The starting design is a 77-residue minibinder directed at a WGR domain-containing protein from Rossellomorea. Every structure and binding effect described here is predicted by computation, and none has been measured.

Target sequence: MIRMTKAVNGQLLFWEVWQEFNKQVFVQKGTVGSTGEKEEMRVKLFQSAEKVMKDLADEKARQGYEYHKEQDLFELIVRYEYDENQEWKETLEVKDEVEYILNEGLGTTGNGACFEGSLEAGRVSIVNYVVDVEKAITTINQELKKTASIEGRELAFFLEEDGEYISLDRKERTAK

Starting binder sequence: MSEEERELLREYAEKILEGVEPPRVLEMRESGNRLTVIFEDEDGRKYARFVFFPRRFPRFFVRLLRLILKAYGLEPI

Predicted starting complex, target first:
């Protein structure tokens, strides 16, 4: 996967290209935080998918896009609670749905992806690497509101800074 | 296999194994680009760790990680 960004008039544009099986090359583009447009590029039998991707990226570089630097990503933790007395199968199904929605929501808005997580002691914690923290939280809240699986569960957000995790959920100060 | 791919496999194997004493694996679940490993602690409580491979990784990387964990003695009973 090649990921590129361009800052334009206070917005961050994104452009991504990746390969799947059968020499399928996909391009996704838009503004970070908004649903992007996805396009399939067909690779002919005698073409290298890697070369096609590089040539597309070289064209984007000529348009002023830059390779996104790993050091510019933010580590955002999404956390929610589960009832340890609930059936394990249901607990896993909710986790599987939540992680799918998070990863798809961040990916389709050009804002990053999920990396890892844990399910332990009544908590699910999912580590994400994102380009824009505030837009990522907005996307996550919007997408998860659409699923009954987490209805009535509050999400907590933490940002990693210098080895510490800082709570971003301001509703905690008004909760009772 | 590229160096990046090898490094990520190593990193994910280490994160899954961190603080786990074998053999306490109940299940390994594969789903697309994700692997979930389910454990049981000394008190019989279940917990899980999971990782996501980037889309640029072939889907068989989930299978490779499972084989690596098996080689470390993590095999569901």
């Amino acid at each position: 996967m090649i990921r590129m960004t361009k800052a334009v008039n206070g917005q961050l544009l994104f452009w991504e290209v990746w390969q799947e099986f059968n020499k399928q090359v996909f391009v996704q583009k838009g503004t970070v935080g908004s649903t992007g447009e996805k396009e399939e590029m067909r690779v002919k039998l005698f073409q290298s998918a890697e070369k096609v991707m590089k040539d597309l990226a070289d064209e984007k570089a000529r348009q002023g896009y830059e390779y996104h630097k790993e050091q510019d990503l933010f580590e955002l933790i999404v956390r929610y609670e589960y009832d340890e007395n609930q059936e394990w199968k249901e607990t896993l199904e909710v986790k599987d749905e939540v992680e799918y929605i998070l990863n798809e929501g961040l990916g389709t808005t050009g804002n990053g992806a999920c990396f890892e997580g844990s399910l332990e002691a009544g908590r699910v914690s999912i580590v994400n690497y994102v380009v824009d923290v505030e837009k990522a939280i907005t996307t996550i809240n919007q997408e998860l509101k659409k699923t009954a699986s987490i209805e009535g569960r509050e999400l907590a957000f933490f940002l990693e800074e210098d080895g510490e995790y800082i709570s971003l959920d301001r509703k905690e100060r008004t909760a009772k | 296999m590229s160096e990046e791919e090898r490094e990520l496999l190593r990193e994910y194997a280490e994160k899954i194994l961190e603080g786990v004493e074998p053999p306490r694996v109940l299940e390994m679940r594969e789903s697309g680009n994700r692997l979930t490993v389910i454990f049981e602690d000394e008190d019989g409580r279940k917990y899980a760790r999971f990782v996501f491979f980037p889309r640029r990784f072939p889907r068989f990387f989930v299978r490779l990680l499972r084989l690596i964990l098996k080689a470390y003695g993590l095999e569901p009973i």

The binder's third strand pairs with a target strand, with backbone hydrogen bonds joining binder Ala48, Phe50 and Phe52 to target Leu119, Gly117 and Phe115, respectively. Both binder phenylalanines also reach a helical surface of the target that carries Trp88, Leu92, Lys95, Asp96, Glu99 and Asn103. Binder Arg29, Arg34, Thr36, Ile38 and Lys46 meet the same surface, while the first helix and a loop add peripheral contacts. Each candidate is built on the best design so far, called the baseline, and compared with it.

## Candidate 1: A48F

A48F comes out far behind in the prediction. Binder Ala48 originally bonds through its backbone to target Leu119. Phe48 bonds to Gly117 instead and lies against target Lys95, while binder Lys46 takes over the bond to Leu119. The pose shifts, and binder Lys15 loses its salt bridge with target Glu116. The strand appears to slip by two residues, perhaps because the ring does not fit where the methyl group sat.

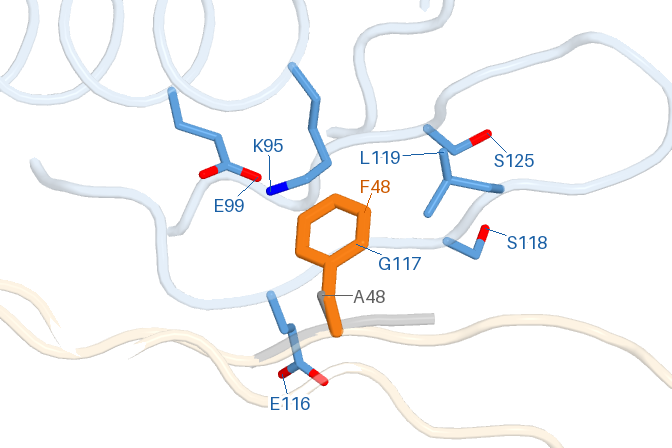
A48F near target Lys95, Gly117 and Leu119, with the old binder laid onto the new pose, the old side chain in gray, the new one in orange and target residues in blue. The close-ups each come from a single predicted structure, whose polar contacts are dashed; a bond that most other predictions lack is treated as absent in the text.

## Candidate 2: R49P + F52D

With R49P + F52D, predicted binding is greatly reduced. Binder Arg49 only grazes the target, but Phe52 rests against target Glu99, Asn103 and Cys114 through Glu116. No reliable pose emerges for the variant. Either mutation could be responsible, since proline disrupts strands and aspartate would replace a hydrophobic ring with negative charge beside target glutamates.

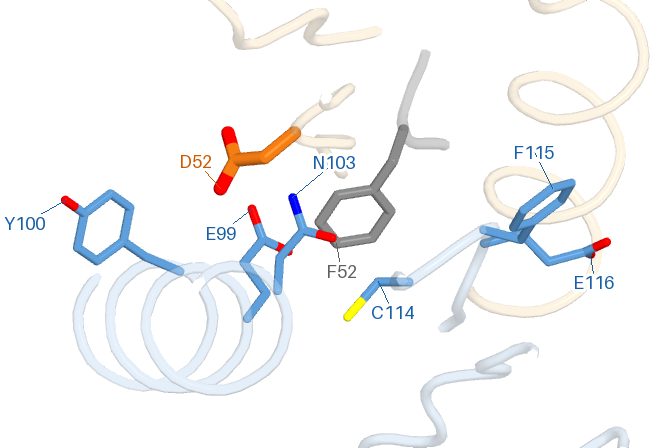
F52D laid onto the baseline pose, near target Glu99, Asn103 and Phe115.

## Candidate 3: F50H + R55F

F50H + R55F is far inferior by the score. In the baseline, binder Phe50 contacts target Lys95, Gly117, Ser118 and Ile126, and binder Arg55 forms a salt bridge with target Glu16 beside Trp18. The mutations make the ring more polar and remove the charge. The variant cannot be placed with confidence, and the two effects cannot be separated.

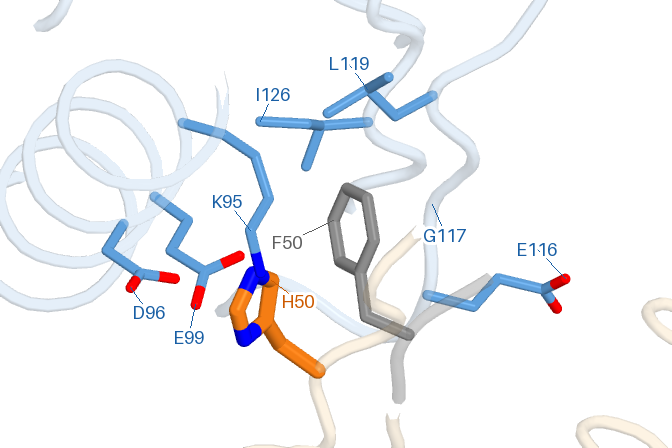
F50H laid onto the baseline pose, near target Lys95, Glu99 and Gly117.

## Candidate 4: Y12F + K46P

Y12F + K46P is predicted to weaken binding severely. Phe12 lacks the hydroxyl with which binder Tyr12 can bond to the backbone of target Phe115. Proline removes the long side chain that binder Lys46 lays against target Trp88 and may distort the strand. Both are plausible costs, but the pose is too uncertain to tell which matters.

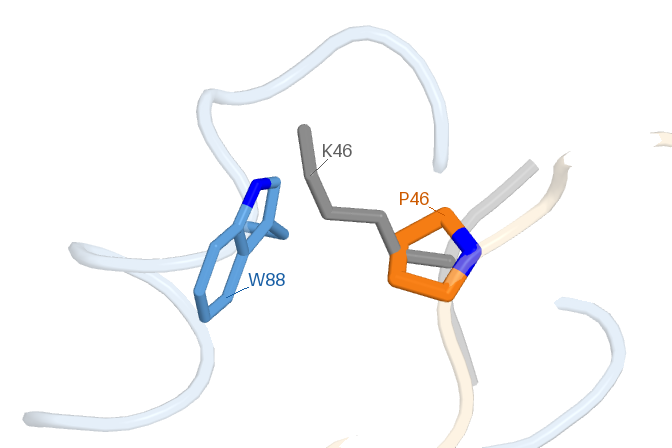
K46P beside target Trp88.

## Candidate 5: F50W

F50W falls well behind in the prediction. Binder Trp50 keeps the backbone bond to target Gly117, reaches Val124 and adds a hydrogen bond to Glu99. However, binder Arg29 loses its salt bridge with target Asp96, and binder Phe52 loses contact with Cys114 and Glu116. The larger ring seems to gain its contacts at the expense of the surrounding interface.

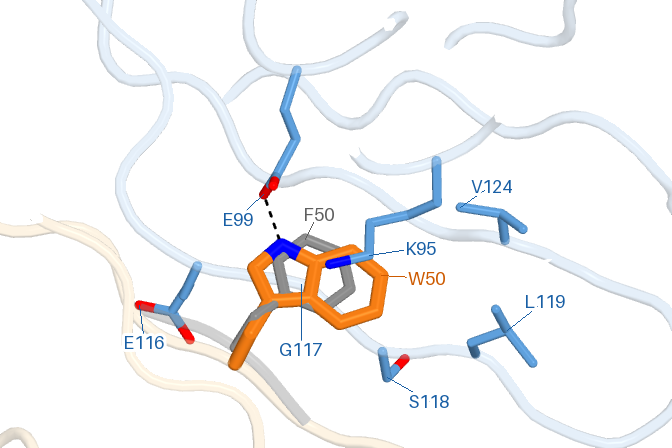
F50W among target Lys95, Glu99, Gly117 and Val124.

## Candidate 6: F50Y

Predicted binding is reduced with F50Y. Binder Tyr50 retains the strand pairing and adds hydrogen bonds to target Glu99 and the backbone of Ser118 and Ser125, although contact with Ile126 is lost. The contacts do not readily explain the decline. One possibility is that the extra hydroxyl crowds a site with little spare room.

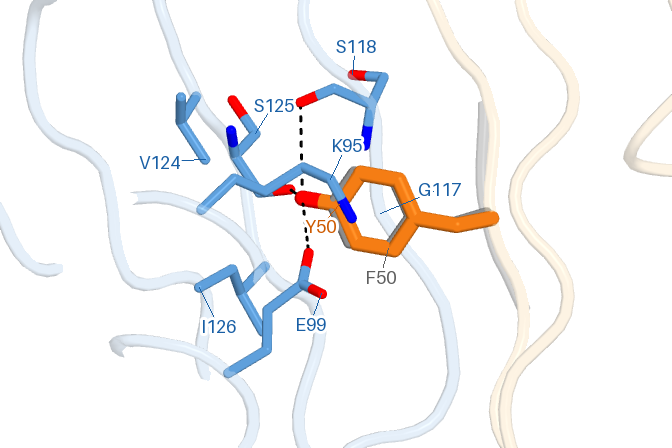
F50Y near target Glu99, Ser118 and Ser125.

## Candidate 7: F50L + F52L

F50L + F52L comes out far behind the baseline in the prediction. Both backbone bonds survive, but binder Leu50 no longer reaches target Ser118 or Ile126. Binder Leu52 packs only against Asn103 and Cys114, giving up the ring's packing with Glu99, Phe115 and Glu116. The salt bridge from binder Arg55 to target Glu16 also disappears. Reduced coverage at position 52 may contribute, though neither mutation is tested alone.

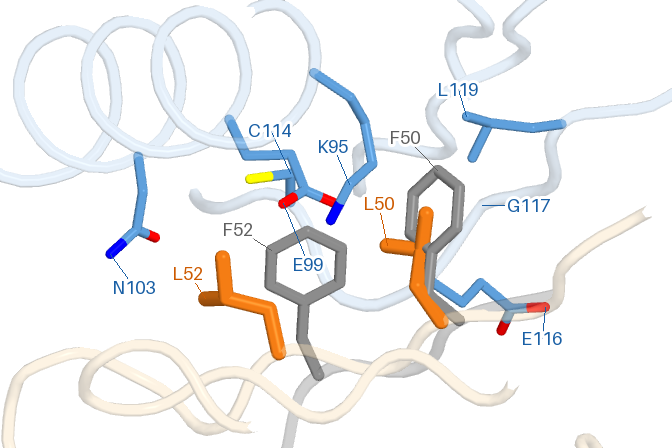
F50L + F52L near target Lys95, Glu99, Asn103 and Cys114.

## Candidate 8: F50V

F50V leaves predicted binding essentially unchanged, and the baseline is kept. Binder Val50 holds the backbone bond and touches only target Lys95 and Gly117, while binder Ala48 gains packing against Leu119. The wider reach of the phenylalanine therefore appears dispensable.

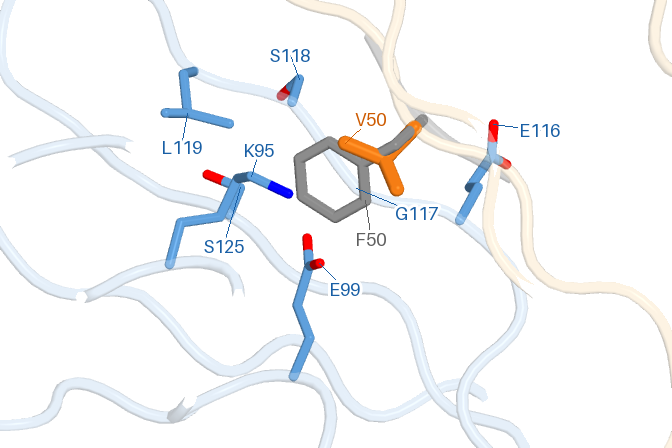
F50V near target Lys95, Gly117 and Leu119.

## Candidate 9: K46T + F50H

By the score, K46T + F50H is markedly inferior. Threonine shortens the binder side chain that rests on target Trp88, and histidine again puts a polar ring beside target Lys95. The prediction yields no dependable pose. Both histidine candidates fare poorly, but each carries a second mutation that could account for the result.

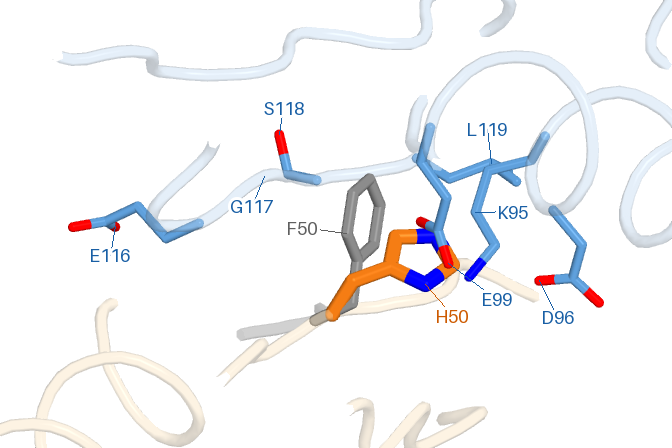
F50H laid onto the baseline pose, near target Lys95, Glu99 and Ser118.

## Candidate 10: K46S

K46S is predicted to weaken binding sharply. With no trustworthy pose, the new contacts are unknown, but this time the loss is traceable to binder position 46 alone. Serine, like proline and threonine, lacks the long hydrocarbon stem and positive charge of lysine, either of which could suit the aromatic ring of target Trp88.

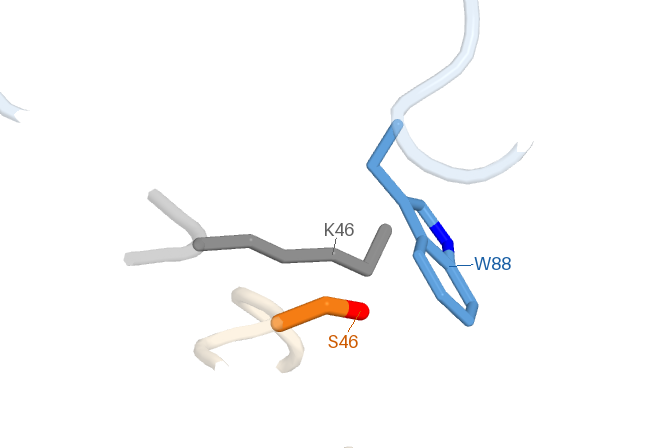
K46S beside target Trp88.

## Candidate 11: A48Y + V51K

Predicted binding is much reduced by A48Y + V51K. Binder Ala48 pairs with target Leu119, whereas binder Val51 merely brushes Phe115 and Glu116, and the variant has no clear placement. Tyrosine may pose the same problem of bulk as Phe48, but the loss of a strand-favoring valine could matter too.

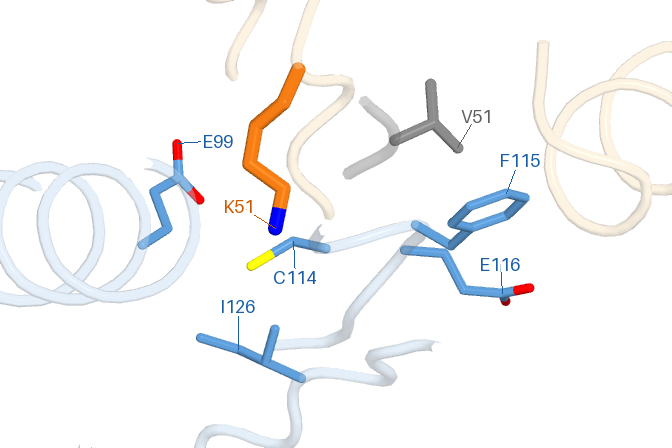
V51K laid onto the baseline pose, near target Phe115 and Glu116.

## Candidate 12: R49A

R49A finishes far behind in the prediction. Binder Arg49 makes only marginal contact with target Gly117 and Ser118, yet the alanine variant has no convincing pose. The baseline contacts do not explain this. The arginine might support the binder's fold or offer longer-range attraction to the acidic target strand.

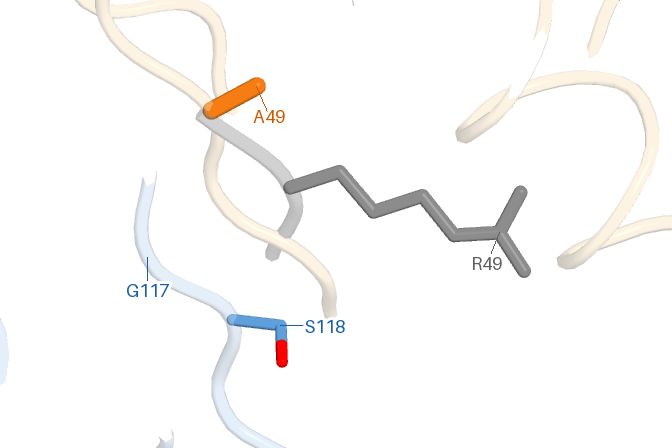
R49A near target Gly117 and Ser118.

## Candidate 13: F50Q + R59L

F50Q + R59L is inferior by the score. Binder Gln50 keeps the backbone bond and forms hydrogen bonds with target Lys95 and Glu99. Binder Leu59 makes no lasting contact, where arginine only skimmed target Phe21. Elsewhere, binder Arg29, Thr36 and Phe52 lose their respective contacts with Leu92, Lys95 and Asn103. These losses may outweigh the new bonds, but cannot be assigned to one mutation.

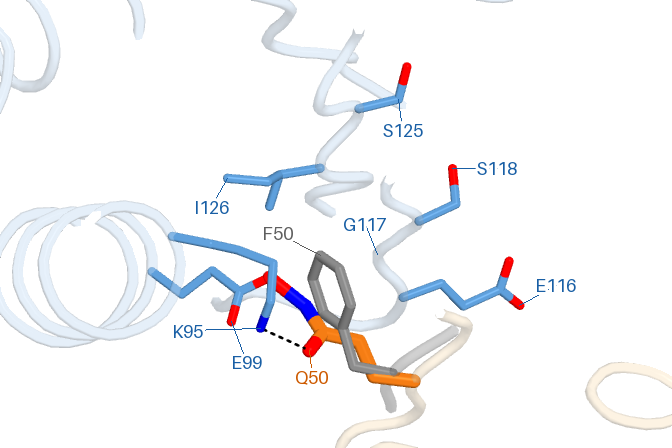
F50Q near target Lys95, Glu99 and Gly117.

## Candidate 14: Y47I

Y47I is predicted to strengthen binding and becomes the baseline. Binder Ile47 lies against target Glu120, as the tyrosine did, and neighboring Ala48 gains contact with target Trp88. Binder Phe52 loses contact with Asn103, and Arg55 loses its salt bridge with Glu16. The contacts give no clear explanation, although a compact aliphatic side chain may let this end of the strand sit better.

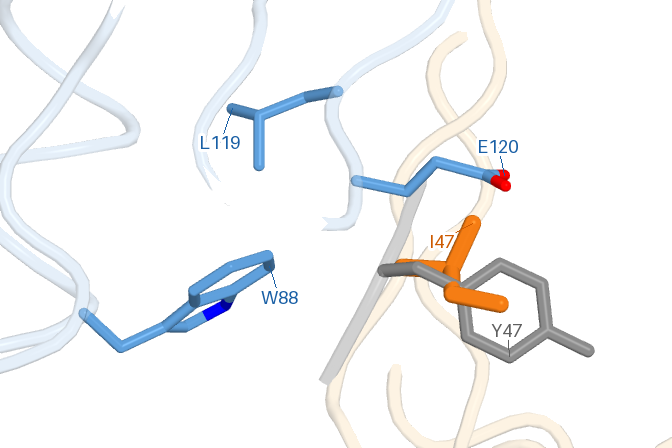
Y47I near target Trp88, Leu119 and Glu120.

## Candidate 15: F57V

Against the new baseline, F57V comes out far behind in the prediction. Binder Phe57 sits in a loop with no persistent target contact, so no direct interaction accounts for the variant's lack of a reliable pose. The ring may instead support the binder's own structure just beyond the pairing strand.

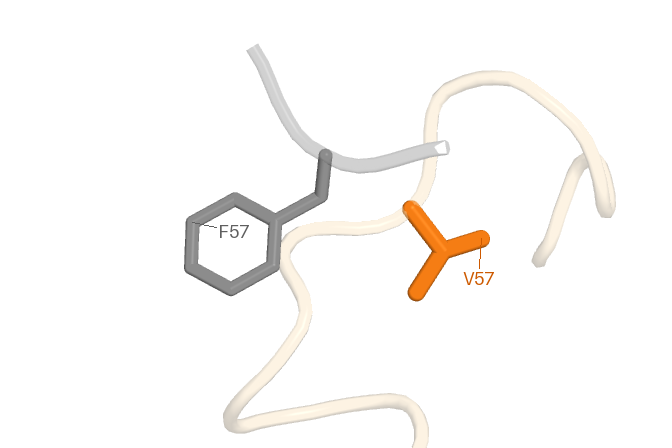
F57V laid onto the baseline pose, with no target residue close enough to be drawn.

## Candidate 16: I47L + F50S

With I47L + F50S, predicted binding is improved, and both mutations are carried forward. Binder Leu47 preserves the contact with target Glu120. Ser50 keeps the backbone bond to Gly117 and trades the ring's broad packing for hydrogen bonds with target Lys95 and Glu99. Binder Phe52 regains Asn103 and Arg34 bonds to the backbone of Asp96, while Thr36 loses its bond to Lys95 and Arg55 leaves Trp18. Serine may satisfy the charged target residues without crowding them, although its contribution is not isolated from that of leucine.

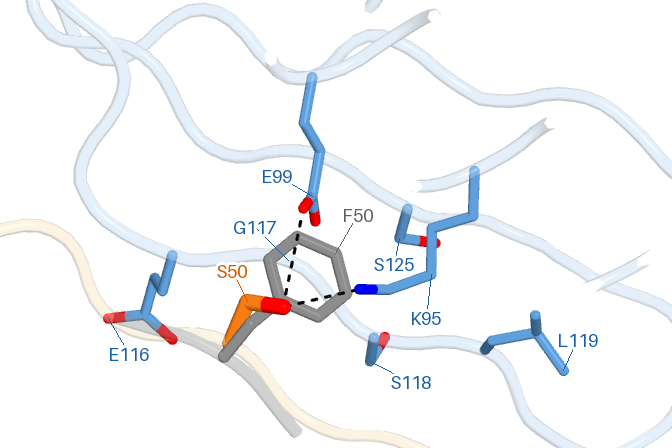
F50S near target Lys95, Glu99 and Gly117.

## What the target favors

Candidate 16 is the best design overall. It differs from the start by Y47L + F50S, is far superior by the score, and has a confidently predicted interface.

Final binder sequence: MSEEERELLREYAEKILEGVEPPRVLEMRESGNRLTVIFEDEDGRKLARSVFFPRRFPRFFVRLLRLILKAYGLEPI

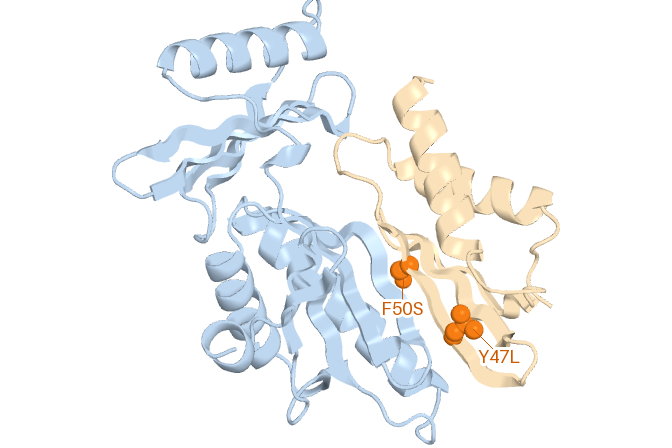
The final complex, with the target in pale blue, the binder in pale orange and the side chains changed by Y47L + F50S as orange spheres.

The predictions favor a binder strand paired, through positions 48, 50 and 52, with target Leu119, Gly117 and Phe115. Position 48 does best with its small alanine, and position 47 with an aliphatic side chain beside target Glu120. Position 50 suits a small residue: valine is tolerated and serine appears in the best design, whereas larger rings fall behind despite extra hydrogen bonds. Phe52 is worth retaining, although it is only ever replaced alongside another mutation.

Around this strand, the final model places binder Ile38 and Lys46 against target Trp88. Binder Lys15, Arg29, Arg34, Arg49, Arg55 and Arg56 complement the target's acidic side chains at Glu116, Asp96, Glu99, Glu120, Glu16 and Glu70. The predictions argue against bulky rings at position 48, enlarging the ring at 50, shortening Lys46 and, less directly, proline in the pairing strand. They also favor keeping Arg49 and Phe57, which matter far more than their starting contacts suggest.